Designing a minibinder against desulfoferrodoxin

Target, desulfoferrodoxin: MANQFEIYKCELCGNVIEVLFAGSGGPLSCCGQPMKLMADKAIDGAKEKHVPVIEANGAGCKVKVGSAPHVMEETHWIEWIEIATADGKRYKKFLKPGDAPEADFCIPVDKVVSAREYCNLHGLWKA

Starting binder: REEMRLKIENMKPGDRGALSISFRDRKTRKPVEIEVEVDEDGTGRVEKQEGDGRVIARLDKDGNLPIRVIRN

Predicted complex (target, then binder):
Amino acid sequence: MANQFEIYKCELCGNVIEVLFAGSGGPLSCCGQPMKLMADKAIDGAKEKHVPVIEANGAGCKVKVGSAPHVMEETHWIEWIEIATADGKRYKKFLKPGDAPEADFCIPVDKVVSAREYCNLHGLWKA
Amino acid sequence: REEMRLKIENMKPGDRGALSISFRDRKTRKPVEIEVEVDEDGTGRVEKQEGDGRVIARLDKDGNLPIRVIRN
Repeated sequence: MANQFEIYKCELCGNVIEVLFAGSGGPLSCCGQPMKLMADKAIDGAKEKHVPVIEANGAGCKVKVGSAPHVMEETHWIEWIEIATADGKRYKKFLKPGDAPEADFCIPVDKVVSAREYCNLHGLWKA
Repeated sequence: REEMRLKIENMKPGDRGALSISFRDRKTRKPVEIEVEVDEDGTGRVEKQEGDGRVIARLDKDGNLPIRVIRN
């Protein structure tokens, strides 16, 4: 059973889904095979920094990926950045190659309970 | 033209699901968000949709819900 906000990827066609609410249905498949759960990672490795960094930005916040700017190239980029807030809402901003690896939200930092970002090559990361 | 052939297994009458679907080319197009439901008579349907695309959902004889999402 897929859980709310989980990210699944089809390893054949490359399509990605997010579960908005789990319902009572069973496993998800695409292209005739089970979809891959993209488990979130919270600890950076030695090379590229992926773990999101949340900062105050005026009355809102800014989320940067990561502690050092991640590349934003045509074949390797941060596809989106999202935050979850204490009132249970989520906000997502999609990025394109050439954008800075960051997103601004009109949400005060003290209301943000977590942030996630998805790298097209290195998957899902959480702070 | 883009197409996804998704399947939710083991759907029963009254079951629901909601998904956000991003095609492989995600740089310029927003996701398609759908809510699907299996009616009490066993009919699968798309209850709500946001985003561009044609969504076809029909419960099969094995209790699985194939969903086709087609976007030009």

All structures and binding effects described here are computed predictions, not measurements.

Problem: What does changing binder Ser20 to Trp do to affinity for the target?

Solution: It sharply lowers predicted affinity, so the starting binder remains the current lead. Ser20, in the binder's second strand, pairs its backbone with target Glu18 and rests against target Leu20. The mutant cannot be placed reliably on the target, perhaps because the bulky ring keeps the strands apart.

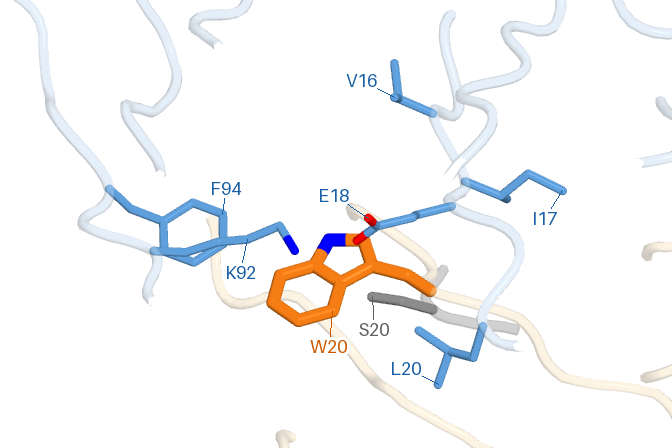
Ser20 to Trp near target Glu18 and Leu20, with the old side chain gray, the new one orange and target residues blue. These views use one predicted model apiece and draw its polar contacts as dashes; the text follows the consensus of the predictions, so the two can differ.

Problem: Does binder Leu6 to Phe give stronger binding than the current lead?

Solution: No, predicted binding weakens greatly, and the edit is dropped. Leu6, in the first strand, touches target Ile17. Phe also reaches target Asn15, Cys30 and Met35, but binder Met4 loses its contacts with target Ile17, Cys30 and Met35. The ring seems to displace a neighbour that already fills this space.

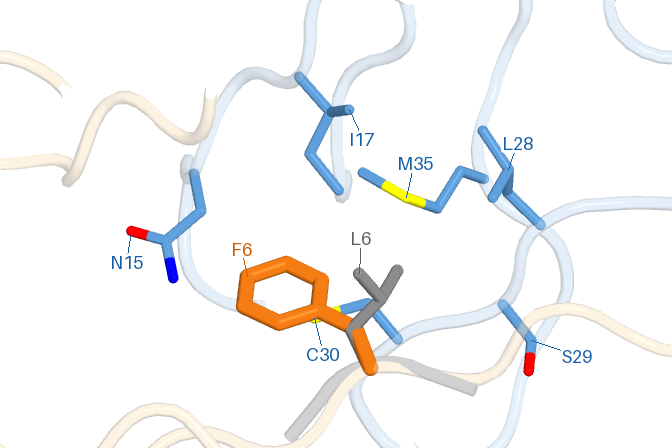
Leu6 to Phe beside target Asn15, Ile17, Cys30 and Met35.

Problem: Should binder Ser22 to Leu go into an affinity-maturation round?

Solution: Yes; it is predicted to boost binding, and this mutant becomes the current lead. This second-strand position keeps its backbone hydrogen bond and packing with target Val16, while Leu extends to target Trp80 and Phe94. A nonpolar side chain probably suits these aromatic rings better than a small hydroxyl does. Binder Asn10 and Arg16 also gain hydrogen bonds to the target backbone.

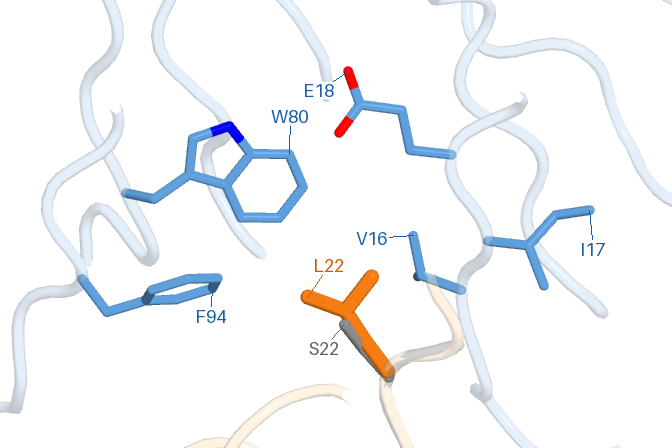
Ser22 to Leu with target Val16, Trp80 and Phe94.

Problem: Is complex formation favoured or disfavoured by binder Met11 to Thr plus Arg16 to Trp?

Solution: Disfavoured, in the prediction, so neither edit is kept. Loop position 11 only grazes target Gly25 either way. On the second strand, Trp16 still lies against target Phe21 but loses Arg's backbone bond to target Gly23, and binder Arg5 and Asn10 lose hydrogen bonds too. The cost cannot be assigned to either edit alone.

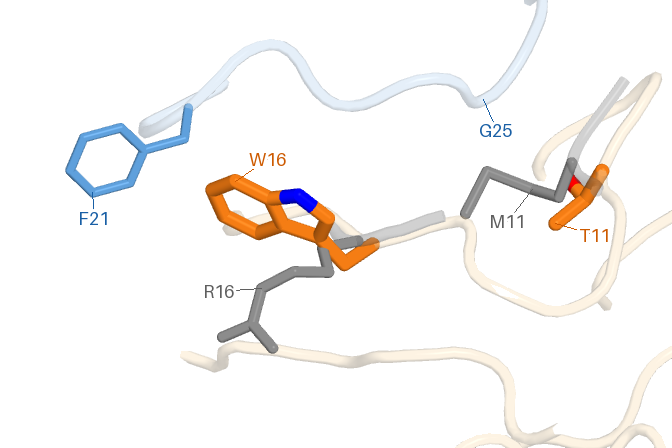
Met11 to Thr and Arg16 to Trp near target Phe21 and Gly25.

Problem: Could Glu9 to Trp give the binder a tighter hold on the target?

Solution: No, the modelled hold is looser, and the current lead stands. This first-strand position keeps its backbone bonds to target Gly26 and Pro27, and Trp adds a hydrogen bond to target Ser29. However, binder Leu22 loses contact with target Trp80, which may outweigh the local gain.

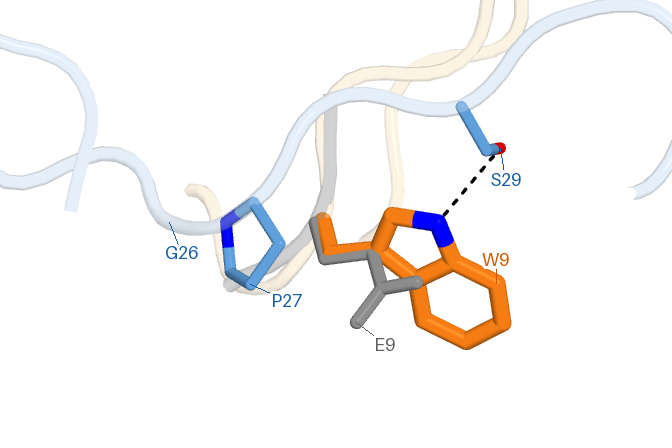
Glu9 to Trp beside target Gly26, Pro27 and Ser29.

Problem: Is binder Ile8 to Lys, together with Arg16 to Lys, bad news for binding?

Solution: Yes, predicted binding falls steeply, and both edits are discarded. Ile8, in the first strand, nestles against target Gly25 and Leu28, whereas Lys8 leaves Leu28 and only skims the nearby loop. Lys16 loses the backbone bond to target Gly23 and most contact with target Phe21. A charge at a nonpolar site is a plausible cause, though the edits are not separated.

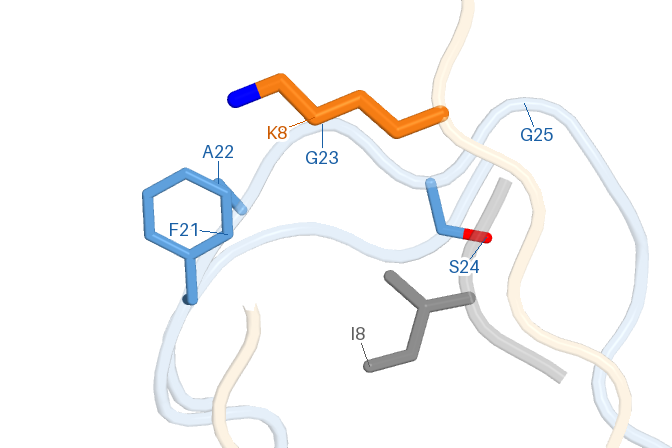
Ile8 to Lys near target Phe21 through Gly25, with the old binder laid onto the new pose.

Problem: What do binder Ile21 to Arg and Leu22 to Gly together do to affinity?

Solution: They lower predicted affinity drastically and are not kept. In the current lead, Ile21 brushes target Val16 and Ile17, and Leu22 covers target Val16, Trp80 and Phe94. No dependable bound arrangement emerges for the mutant. Gly removes that packing and may loosen the second strand, while Arg brings charge to a nonpolar spot.

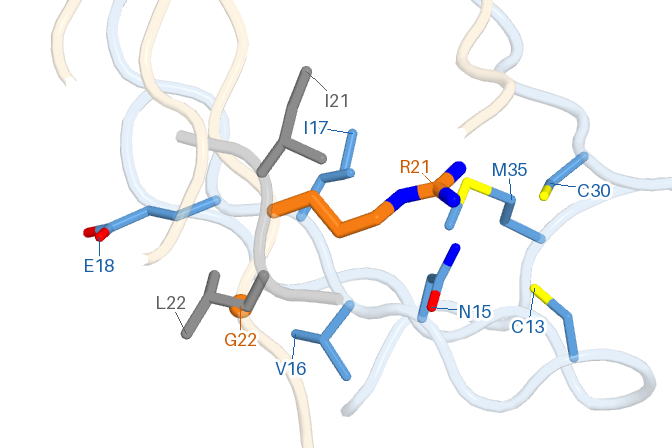
Ile21 to Arg and Leu22 to Gly, laid onto the earlier pose near target Val16 and Ile17.

Problem: Does binder Asp15 to Ala bring about stronger binding?

Solution: No; predicted binding roughly matches the current lead, which keeps Asp15. Ala gives up this second-strand residue's hydrogen bond to target Ser24. Binder Ile8 also loses touch with target Gly25, and binder Asn10 with target Gly26, so these contacts appear dispensable.

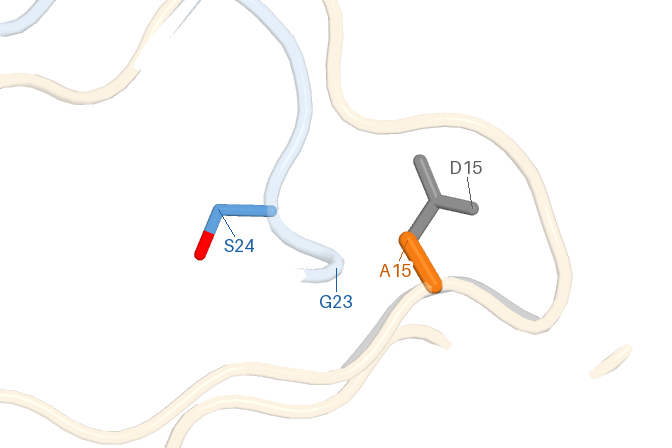
Asp15 to Ala beside target Gly23 and Ser24.

Problem: Should binder Leu19 to Pro be taken into affinity maturation?

Solution: No; it is predicted to undermine binding severely. Leu19, in the middle of the second strand, sits against target Ile17 and Val19, and the mutant's placement is uncertain. Proline lacks a backbone NH and fits strands poorly, so it probably disturbs both pairing and packing.

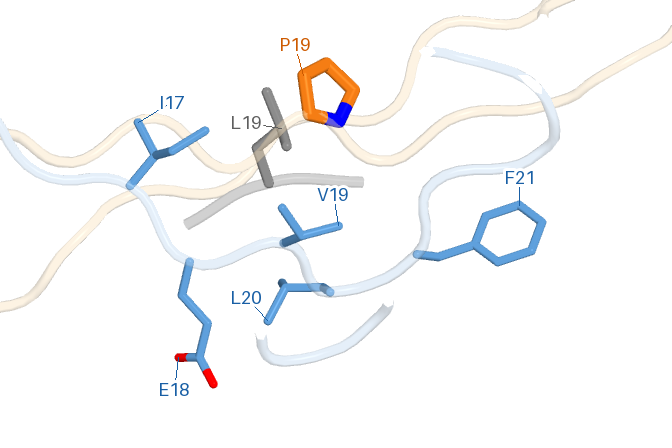
Leu19 to Pro, laid onto the earlier pose near target Ile17 and Val19.

Problem: Do binder Lys7 to Asp and Asp15 to Met favour or disfavour complex formation?

Solution: They are predicted to disfavour it and are set aside. First-strand position 7 keeps its backbone bond to target Ser29, while Met15 trades a hydrogen bond with target Ser24 for packing. The contacts explain little. Since Ala is tolerated at position 15, Asp7 is a suspect, as it reverses a charge and forms strands poorly.

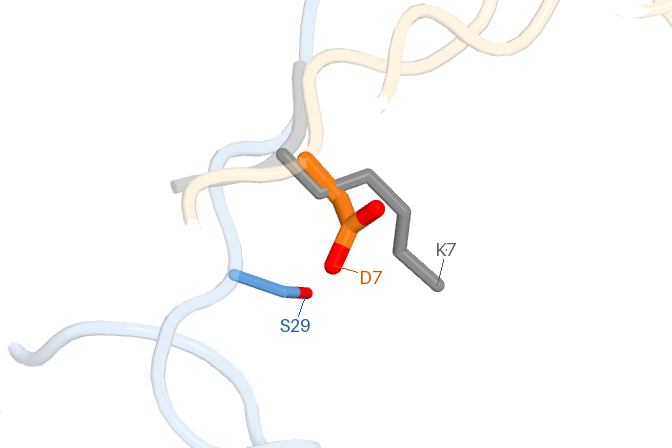
Lys7 to Asp beside target Ser29.

Problem: Could Leu22 to Gln tighten the binder's hold?

Solution: No, the predicted hold is looser, so Leu stays. Gln keeps the backbone bond to target Val16 and still reaches target Trp80 and Phe94. Reach alone therefore seems insufficient: a polar amide probably pays more to shed water against this nonpolar patch.

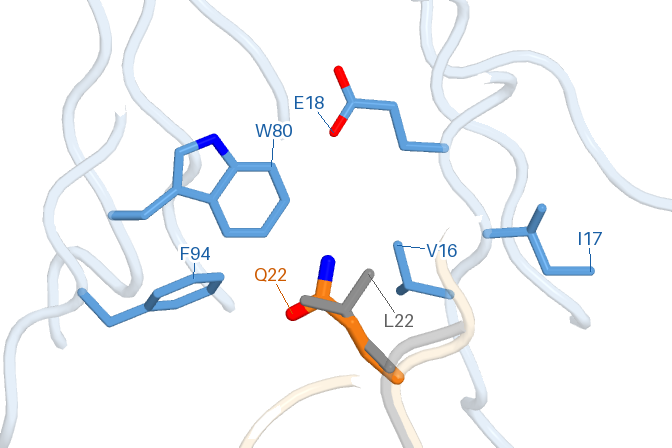
Leu22 to Gln with target Val16, Trp80 and Phe94.

Problem: Is Leu6 to His bad news for the binder?

Solution: Yes, very bad news for predicted binding, and Leu is retained. Leu6 has only glancing contact with target Ile17, Ser29 and Met35 in the current lead, yet the mutant yields no trustworthy complex. With Phe also faring badly, the site seems unsuited to rings, polar or not.

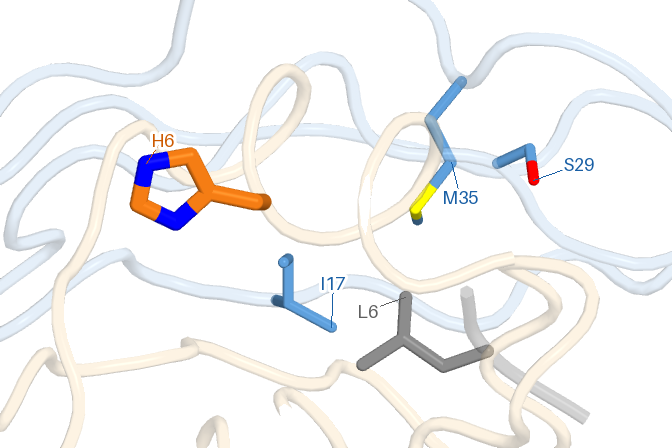
Leu6 to His, laid onto the earlier pose near target Ile17, Ser29 and Met35.

Problem: What happens to affinity with binder Ile8 to Val and Asp15 to Ser?

Solution: Computed affinity drops, and the current lead is unchanged. Val8 keeps target Leu28 but no longer reaches target Gly25, and Ser15 loses the hydrogen bond to target Ser24. The Ala15 mutant tolerates both losses, so the cause may lie in Val's smaller volume or in contacts lost by binder Arg26 and Lys27.

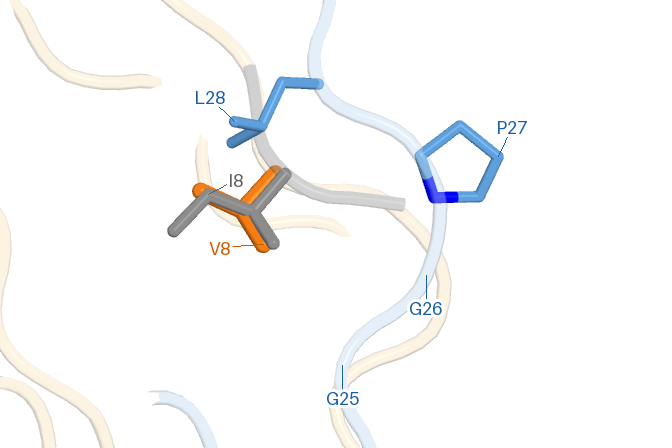
Ile8 to Val near target Gly25 and Leu28.

Problem: Does binder Ile21 to Trp bind more strongly than the current lead?

Solution: No, predicted binding is far weaker, and the edit is rejected. Ile21 only lightly meets target Val16 and Ile17, but with Trp the binder has no well-defined position on the target. There may be too little room beside the paired strands for so large a ring.

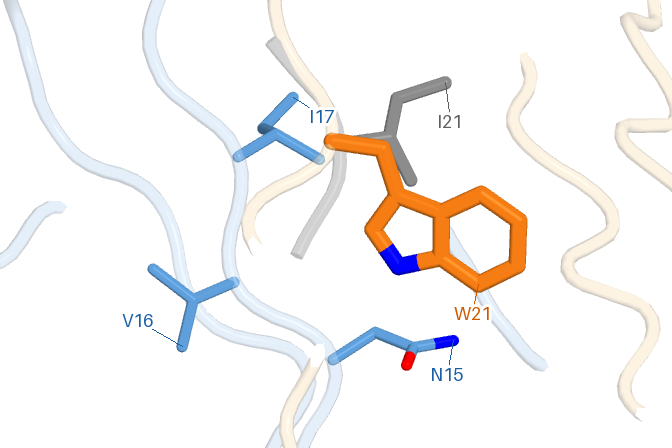
Ile21 to Trp near target Asn15, Val16 and Ile17.

Problem: Does binder Thr28 to Phe belong in an affinity-maturation round?

Solution: Yes; it improves predicted binding, and this mutant becomes the current lead. Thr28, in the loop after the second strand, makes no lasting target contact. Phe lies against target Lys96 and Pro97, probably covering the lysine's hydrocarbon stem and the proline ring. Nearby, binder Arg24 takes over a hydrogen bond to target Gly14 from binder Arg26.

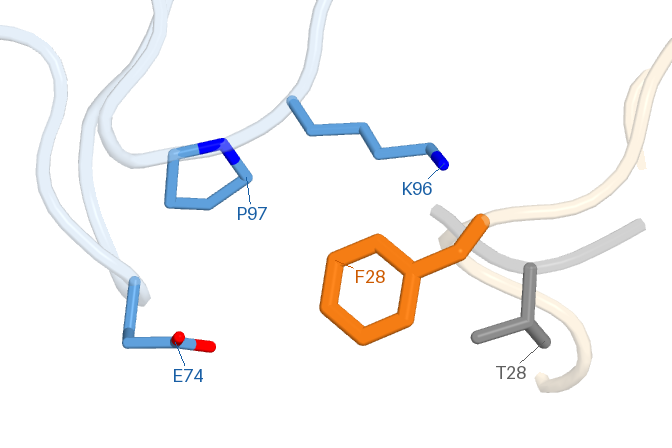
Thr28 to Phe with target Glu74, Lys96 and Pro97.

Problem: Is complex formation favoured or disfavoured by binder Arg5 to Asp with Glu9 to Ala?

Solution: Disfavoured, as modelled, so neither first-strand edit goes forward. Ala9 preserves the contacts with target Gly26 and Pro27, but Asp5 loses Arg's backbone bond and packing with target Cys31. This points toward position 5, although neither edit is tested alone.

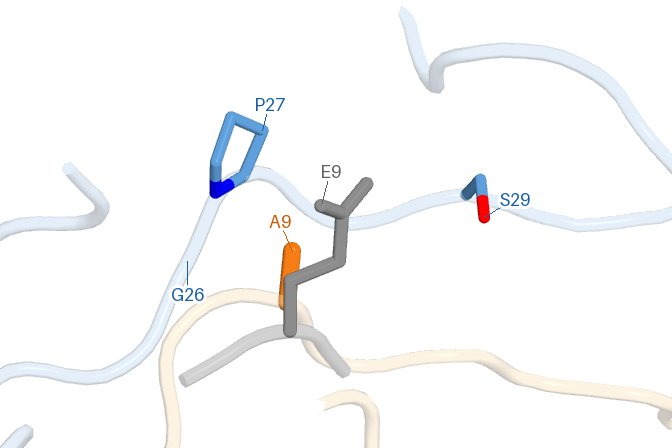
Glu9 to Ala beside target Gly26, Pro27 and Ser29.

Problem: Could Phe23 to Gln give the binder a firmer grip?

Solution: No, the predicted grip is much looser, and Phe stays. This loop residue scarcely meets target Asn15, and Gln actually packs more closely there. Binder Glu3 loses its hydrogen bond to target Asn15, and binder Met4 leaves target Met35. These shifts hardly explain so large a drop; Phe may support the binder's own fold.

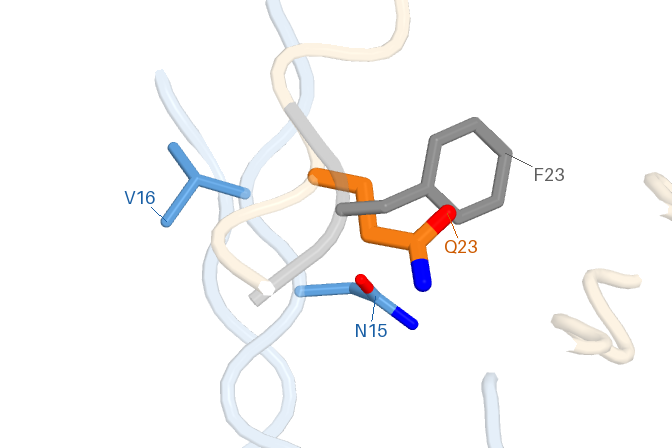
Phe23 to Gln near target Asn15 and Val16.

Problem: Are binder Lys30 to Glu and Gly53 to Ala bad news for binding?

Solution: No, they are good news for predicted binding, and both join the current lead. Neither loop position 30 nor fifth-strand position 53 touches the target consistently, before or after, so contacts do not explain the gain. Altered charge or a stiffer strand might contribute, but neither edit can be credited alone.

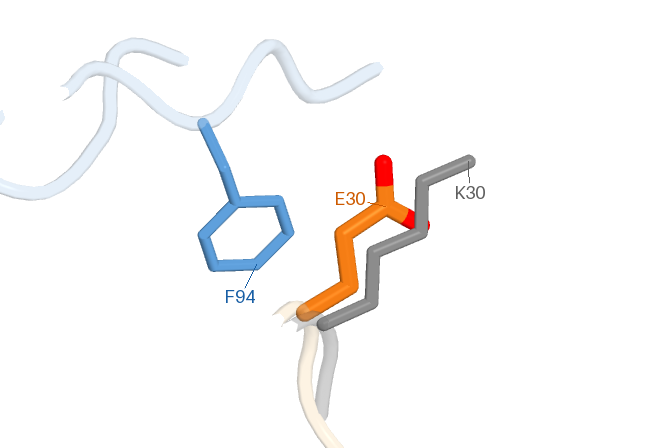
Lys30 to Glu with target Phe94.

The best design overall carries Ser22 to Leu, Thr28 to Phe, Lys30 to Glu and Gly53 to Ala. It is predicted to bind far better than the start, with a confidently modelled interface.

Final binder: REEMRLKIENMKPGDRGALSILFRDRKFREPVEIEVEVDEDGTGRVEKQEGDARVIARLDKDGNLPIRVIRN

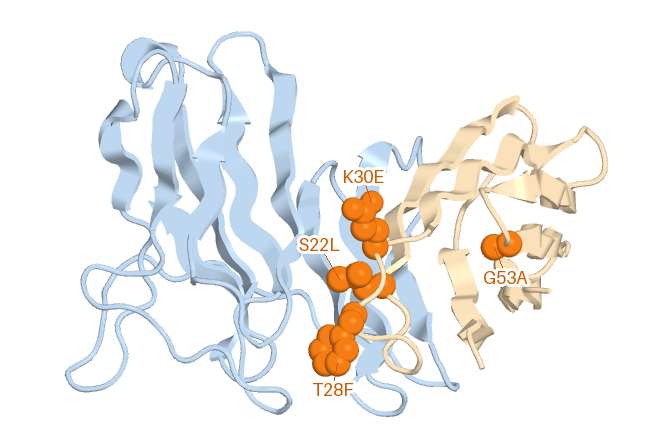
The final complex, with the target pale blue, the binder pale orange and side chains that differ from the start as orange spheres.

For this target, the predictions favour a binder whose strands pair backbone to backbone with the target's. Binder positions 5, 7 and 9 run along the stretch from target Gly26 to Cys31, and positions 18, 20 and 22 along target Val16 to Phe21. Medium-sized nonpolar side chains at binder positions 4, 6, 8, 19 and 21 fill in around target Ile17, Val19 and Leu28. The predictions also favour Leu22 against target Trp80 and Phe94, Phe28 against target Trp77, Lys96 and Pro97, keeping binder Ser20 and Phe23, and adding Glu30 and Ala53 as a pair. Binder Asp15 can give way to Ala at little predicted cost.

On the binder, the predictions argue against rings at positions 6, 9, 20 and 21, proline at 19, polar side chains at 22 and Gln at 23. Less certainly, because these edits come in pairs, they also argue against Asp at 5 or 7, a charged or smaller residue at 8, and replacing Arg16.